# Side-chain preferences at an antibody interface with a PH domain-containing protein

A tryptophan on one of the target's helices is the landmark of this site, and two heavy-chain loops of the starting antibody Fv gather around it. The target is a PH domain-containing protein, possibly represented here by a single domain. All structures and effects on binding are computational predictions rather than measurements.

Target: MAKKKKSEVDPDEAALIEWCVAVEELLVQAGASRDEAQEHIEEQAEWFTDLFYEGLTPEEAAKAALN

Starting design: VH: EVQLVESGGGLVQPGGSLRLSCAASGFTFSLYQMNWVRQAPGKGLEWVGEINFKNFGYTTHYAESVKGRFTISRDDSKNSLYLQMNSLKTEDTAVYYCARLLGGSPESVGPNVAEDPWGQGTTVTVSS VL: DIVMTQTPLSLSVTPGQPASISCKSSQSLEKGDVFTFLNWVLQKPGQSPQRLIYEASERDSGVPDRFSGSGSGTDFTLKISRVEAEDVGVYYCMQDLTLVTFGQGTKLEIK

Computed backbone of the complex, before any changes:
Amino acid sequence: MAKKKKSEVDPDEAALIEWCVAVEELLVQAGASRDEAQEHIEEQAEWFTDLFYEGLTPEEAAKAALN
Amino acid sequence: EVQLVESGGGLVQPGGSLRLSCAASGFTFSLYQMNWVRQAPGKGLEWVGEINFKNFGYTTHYAESVKGRFTISRDDSKNSLYLQMNSLKTEDTAVYYCARLLGGSPESVGPNVAEDPWGQGTTVTVSS
Amino acid sequence: DIVMTQTPLSLSVTPGQPASISCKSSQSLEKGDVFTFLNWVLQKPGQSPQRLIYEASERDSGVPDRFSGSGSGTDFTLKISRVEAEDVGVYYCMQDLTLVTFGQGTKLEIK
């Protein structure tokens, strides 16, 4: 995941950030606390990044994480 | 093209063992949970078990009918899924399929997230 | 374990007529208000299974629009608006919320 506080963010990093925010929100809507969702994404950051580049939607990634 | 190809089926006596293999191609195998599903002659589909991927510790789960007798494993470097079947019973006679069972959507943009593939199946016959 | 019950178990339909298959689960297949873990799978004669519907109502790629899924909670329906000869086979509902469970299947035949 991209780190916050950057003077200029390349387009792929910005898209990954937006995608990860969407995944977090879906996990929360599915029953996780905000902290749980953020921790899960952070712990599995490489996997979520790989899913992003594989072309999964945030919905698909969130669903895969819940299974 | 996403493909799954099962192999290793055959005829075996009750109490025997058999190992099935599933070769995956056309997607990044290591990222996905994988499943075995079977179908006894003239019967419906029955889920056998699943294996998660590295990030989830390769954990496995099994249907009660096979728990303790069957073991699922994978080798991500070979894009391969395995089913070790021990203490076989006549009730285990079936066509065995490997399947990804990802809930993907057509709006996905990558070729690796296309429809959930199923293999062609391999036949196991357990008979005296 | 989640039990999946399909009705009818067989269905004989004149070409061009509609067909409807019911699937009921022993517990809700919804996760929050965002995910429904219900799928429909078709196995044509002599072929491997193929997914038709995911998320209860979303058609997979290449699935004709005469197929539609509906329902929520524990009650789901697959409808075929006009049955064609190529639609023959066995239809299964499948849940993937907790492990995986299939319904017993509904055999669709042309009469």

Binder residues carry the prefix H: (heavy) or L: (light), and target residues carry none. Numbering is sequential along each chain. Each variant is built on and compared with the baseline, the best design so far.

## The Trp47 face

The first variant, H:Leu31 to Tyr with L:Val34 to Gly, is predicted to impair binding severely. In the baseline, H:Leu31 of CDR-H1 lies against Trp47, Asp50, Leu51 and Glu54 and makes a backbone hydrogen bond to Trp47, while L:Val34 of CDR-L1 covers Gln29 and Ala30. The variant cannot be placed reliably, but tyrosine may fit the leucine's niche poorly, and glycine has no side chain to pack.

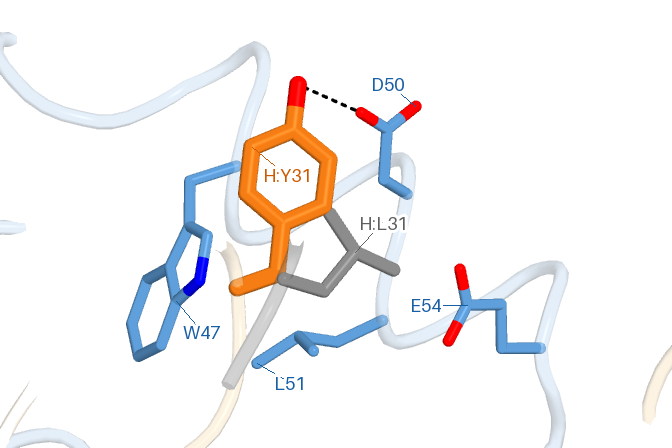
H:Leu31 to Tyr, with the old side chain gray, the new one orange, and target Trp47, Asp50, Leu51 and Glu54 blue. Each close-up shows one of several predicted models, with close polar atoms joined by dashes; the text goes by what most predictions agree on, which may be fewer bonds.

Pairing H:Leu31 to Met with L:Lys31 to Leu is also predicted to impair binding greatly. The CDR-L1 lysine only grazes Ala30 and Leu66, and the new contacts are uncertain. Since methionine is hydrophobic too, leucine's branched shape may matter, though either replacement could be responsible.

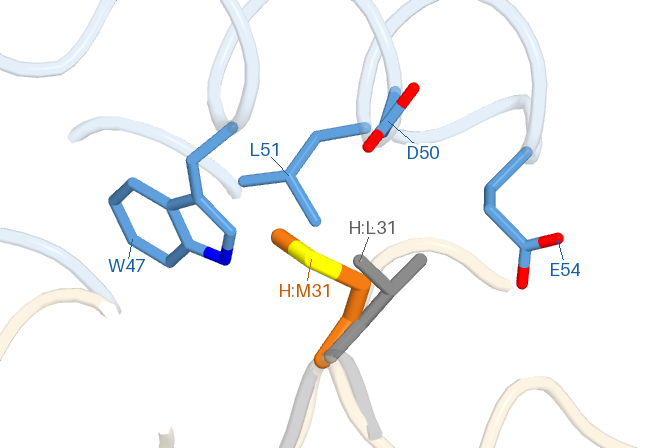
H:Leu31 to Met, overlaid on the baseline pose beside Trp47, Asp50, Leu51 and Glu54.

H:Phe56 to Tyr with H:Val113 to Pro is predicted to improve binding, and both enter the baseline. In CDR-H2, the phenylalanine rests on Trp47, whereas the tyrosine lies against Gln44 and hydrogen-bonds to His40 and the Ala65 backbone. In CDR-H3, proline gives up the valine's contact with Leu56, while H:Ser105 gains packing against Glu60. The added hydroxyl plausibly explains the gain, although it is not tested alone.

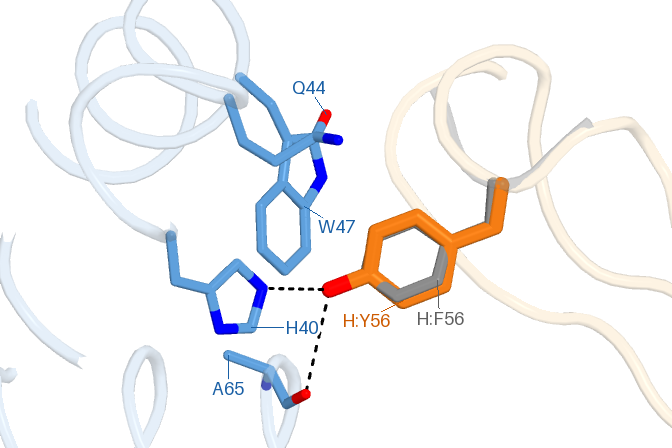
H:Phe56 to Tyr among His40, Gln44, Trp47 and Ala65.

Combining H:Leu31 to Tyr with H:Leu102 to Arg is predicted to impair binding sharply. No dependable complex emerges. Besides altering the leucine beside Trp47 again, the variant puts a charge where CDR-H3 meets the nonpolar Leu56, which may be a further cost.

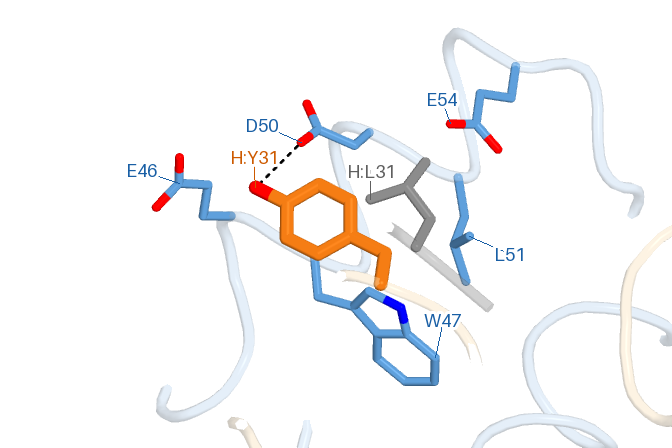
H:Leu31 to Tyr near Glu46, Trp47, Asp50, Leu51 and Glu54.

With H:Leu31 to Arg and L:Lys31 to Arg, predicted binding is again heavily impaired. The lysine, which now leans on Leu66, is exchanged without altering charge, but neither arginine can be located with confidence. Any attraction of H:Arg31 to Asp50 and Glu54 appears insufficient to compensate.

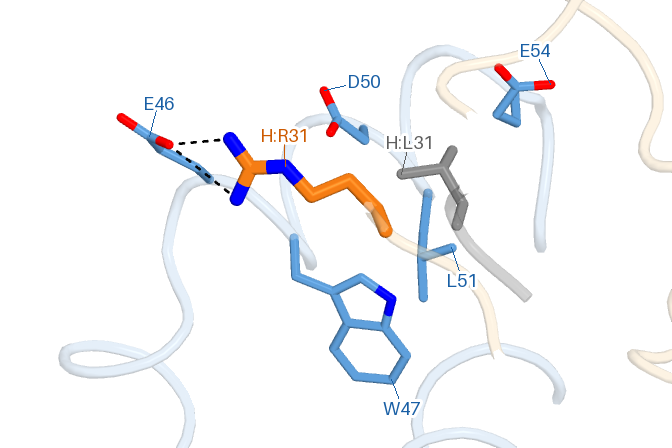
H:Leu31 to Arg near Glu46, Trp47, Asp50, Leu51 and Glu54.

## The Lys63 helix and the Gln44 edge

H:Asn55 to Pro with H:Glu107 to Tyr is predicted to impair binding strongly. Proline removes the CDR-H2 asparagine that hydrogen-bonds to Gln44, while tyrosine removes a CDR-H3 charge close to the like-charged Glu59. Relieving that repulsion might have helped, and without a trustworthy structure the loss remains unexplained.

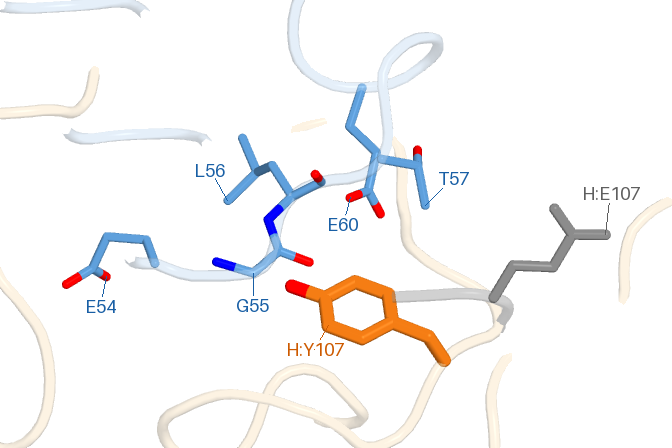
H:Glu107 to Tyr beside Glu54, Gly55, Leu56, Thr57 and Glu60.

A large impairment is also predicted for H:Gly104 to Glu with L:Phe35 to Arg. In the baseline, the CDR-L1 phenylalanine nestles among Ala30, Glu59, Ala62, Lys63 and Leu66, and the CDR-H3 glycine just reaches Glu60. The variant's geometry is unresolved, but arginine probably substitutes poorly for a well-packed ring, and glutamate may repel Glu60.

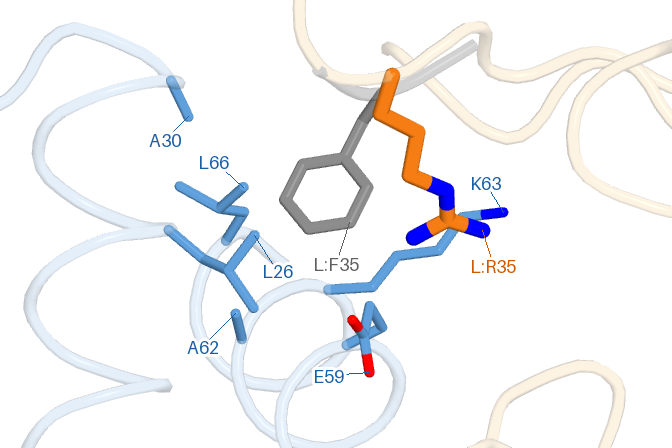
L:Phe35 to Arg, overlaid on the baseline pose among Leu26, Ala30, Glu59, Ala62, Lys63 and Leu66.

The variant carrying H:Glu107 to Thr and L:Phe37 to Trp is predicted to impair binding markedly. L:Phe37 of CDR-L1 lies against Lys63, where a larger indole may not fit, although no reliable model shows this. Once again, removing the charge near Glu59 does not rescue the pair.

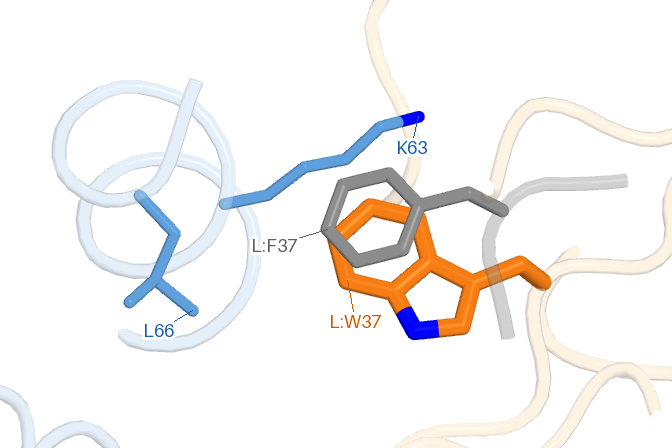
L:Phe37 to Trp beside Lys63 and Leu66.

Together, H:Asn55 to Ser and H:Gly104 to Tyr are predicted to improve binding and are carried forward. Serine preserves the hydrogen bond to Gln44 and packs against Trp47. Tyrosine spreads over Leu56, Glu60 and Ala64, apparently filling space that glycine leaves empty. H:Gly103 and L:Thr36 gain backbone hydrogen bonds to Lys63, while H:Ser105 loses its hold on Glu60 and H:Tyr32 its packing on Leu51. Either replacement, or both, may supply the benefit.

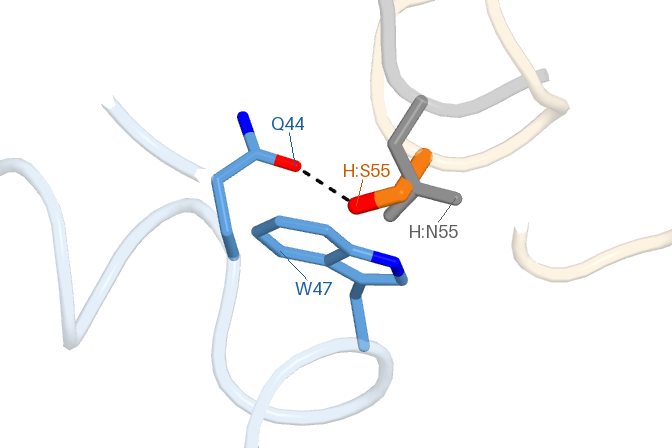
H:Asn55 to Ser beside Gln44 and Trp47.

H:Ser108 to Thr with L:Lys31 to Ile is predicted to impair binding severely. The CDR-H3 serine hydrogen-bonds to Glu60, whereas threonine makes no lasting contact, perhaps because its methyl group reorients the hydroxyl. Isoleucine sits more firmly on Ala30 than lysine does, and H:Tyr56 gains packing against His40, so the lost bond is the likelier cause.

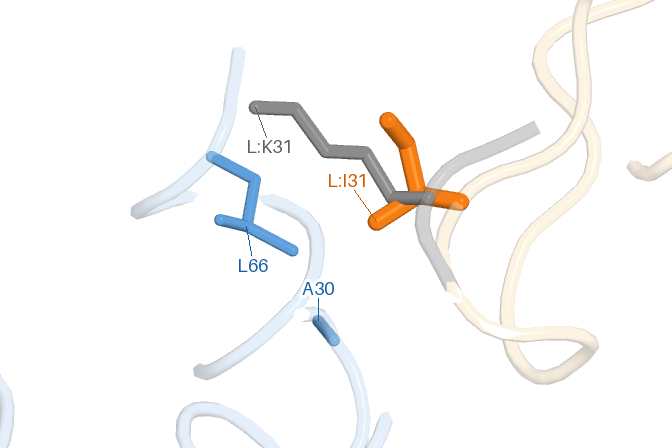
L:Lys31 to Ile beside Ala30 and Leu66.

Predicted binding is greatly impaired by H:Ser55 to His with L:Phe37 to Asp. Histidine merely brushes Gln44, giving up the serine's hydrogen bond and Trp47 contact. Aspartate trades aromatic packing on Lys63 and Leu66 for a salt bridge to Lys63. The binder shifts, and although CDR-H3 gains contacts with Glu59, Lys63 and Ala64, H:Tyr56 leaves Trp47, H:Tyr104 leaves Leu56 and L:Phe35 leaves Ala30. Charge pairing seems unable to offset these losses.

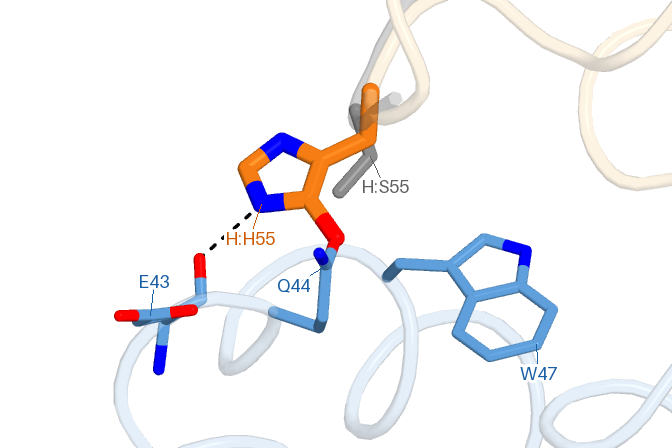
H:Ser55 to His near Glu43, Gln44 and Trp47.

## The Trp47 flanks and the target's C-terminus

H:Leu31 to Gln with H:Tyr32 to Phe is predicted to impair binding strongly. Glutamine brings a polar amide to the niche beside Leu51, and phenylalanine removes the hydroxyl from a residue lightly touching Glu54 and Leu56. The new contacts are uncertain, but a preference for leucine would fit every replacement of H:Leu31.

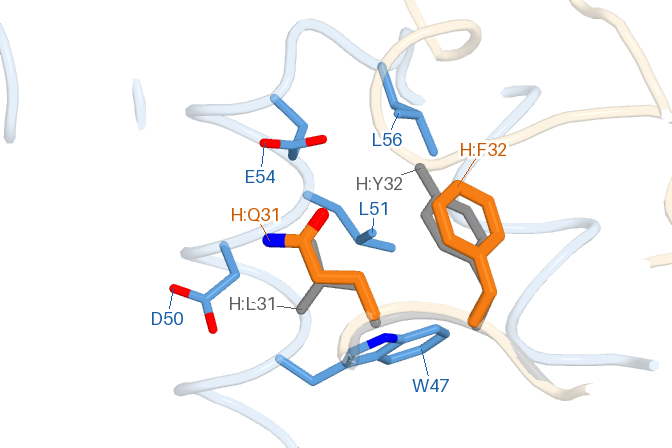
H:Leu31 to Gln and H:Tyr32 to Phe, overlaid on the baseline pose near Trp47, Asp50, Leu51, Glu54 and Leu56.

For H:Phe53 to Pro with H:Gly110 to Asn, the prediction is improved binding, and both join the baseline. Proline in CDR-H2 retains little of the phenylalanine's contact with Trp47, and the CDR-H3 position has no stable target contact before or after. H:Tyr56 gains packing against His40. These contacts do not readily explain the gain, which may reflect altered loop conformation.

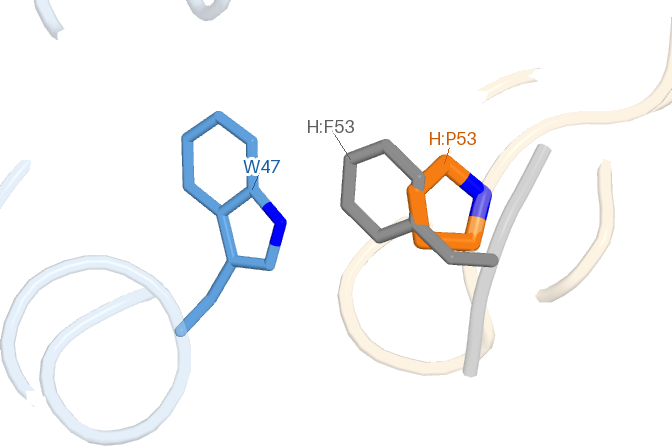
H:Phe53 to Pro beside Trp47.

Combining L:Thr36 to Leu with L:Phe37 to Ala is predicted to impair binding sharply. The threonine's bond to Lys63 uses its backbone and could in principle survive, but alanine cannot reproduce a ring covering Lys63 and Leu66. Lost packing is therefore plausible, though the complex cannot be modelled confidently.

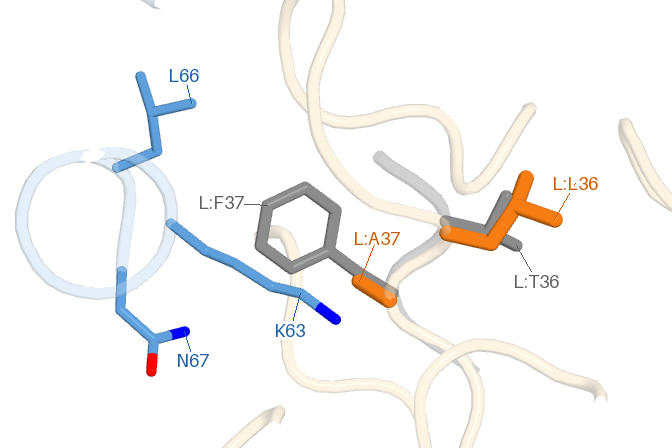
L:Thr36 to Leu and L:Phe37 to Ala, overlaid on the baseline pose near Lys63, Leu66 and Asn67.

H:Ser55 to Pro with L:Asp96 to Glu is predicted to impair binding, though less drastically. Proline keeps the backbone bond to Gln44 and the Trp47 contact but loses the serine's side-chain bond. In CDR-L3, glutamate exchanges a backbone hydrogen bond to Asn67 for a salt bridge to Lys63. H:Gly103 loses its own bond to that lysine, possibly through competition.

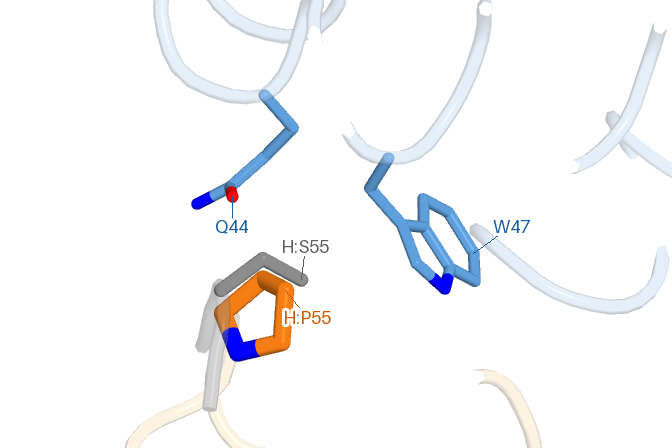
H:Ser55 to Pro beside Gln44 and Trp47.

## The interface as a whole

The best design carries H:Phe53 to Pro, H:Asn55 to Ser, H:Phe56 to Tyr, H:Gly104 to Tyr, H:Gly110 to Asn and H:Val113 to Pro. Its interface is modelled confidently, and it is predicted to bind far better than the start.

Final design: VH: EVQLVESGGGLVQPGGSLRLSCAASGFTFSLYQMNWVRQAPGKGLEWVGEINPKSYGYTTHYAESVKGRFTISRDDSKNSLYLQMNSLKTEDTAVYYCARLLGYSPESVNPNPAEDPWGQGTTVTVSS VL: DIVMTQTPLSLSVTPGQPASISCKSSQSLEKGDVFTFLNWVLQKPGQSPQRLIYEASERDSGVPDRFSGSGSGTDFTLKISRVEAEDVGVYYCMQDLTLVTFGQGTKLEIK

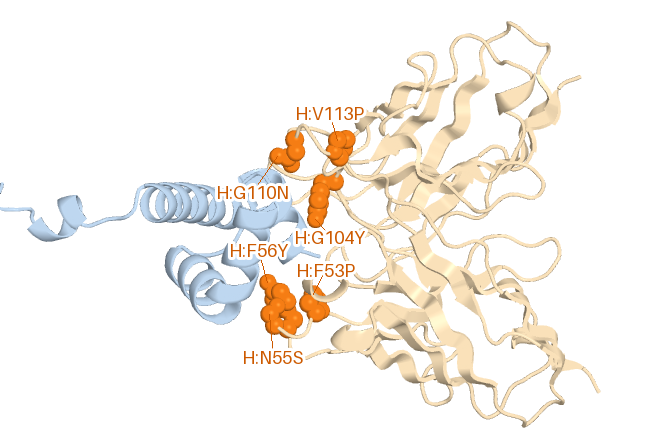
The final complex, with the target pale blue, the binder pale orange and side chains differing from the start as orange spheres.

Because replacements come in pairs, preferences at single positions remain inferences. Around Trp47, the predictions favor a branched aliphatic residue at H:31, a small hydrogen-bonding partner for Gln44 at H:55, and a tyrosine reaching His40 at H:56, with H:Thr28 and H:Tyr32 bonding to Glu54. Along the Lys63 helix, they favor an aromatic ring at H:104, serine at H:108 and phenylalanines at L:35 and L:37. Lys63 itself is held by a salt bridge from L:Glu55 and backbone bonds from H:Gly103 and L:Thr36. The predictions disfavor replacing H:Leu31, resizing or charging those light-chain rings, and sacrificing established packing or hydrogen bonds for another salt bridge to Lys63.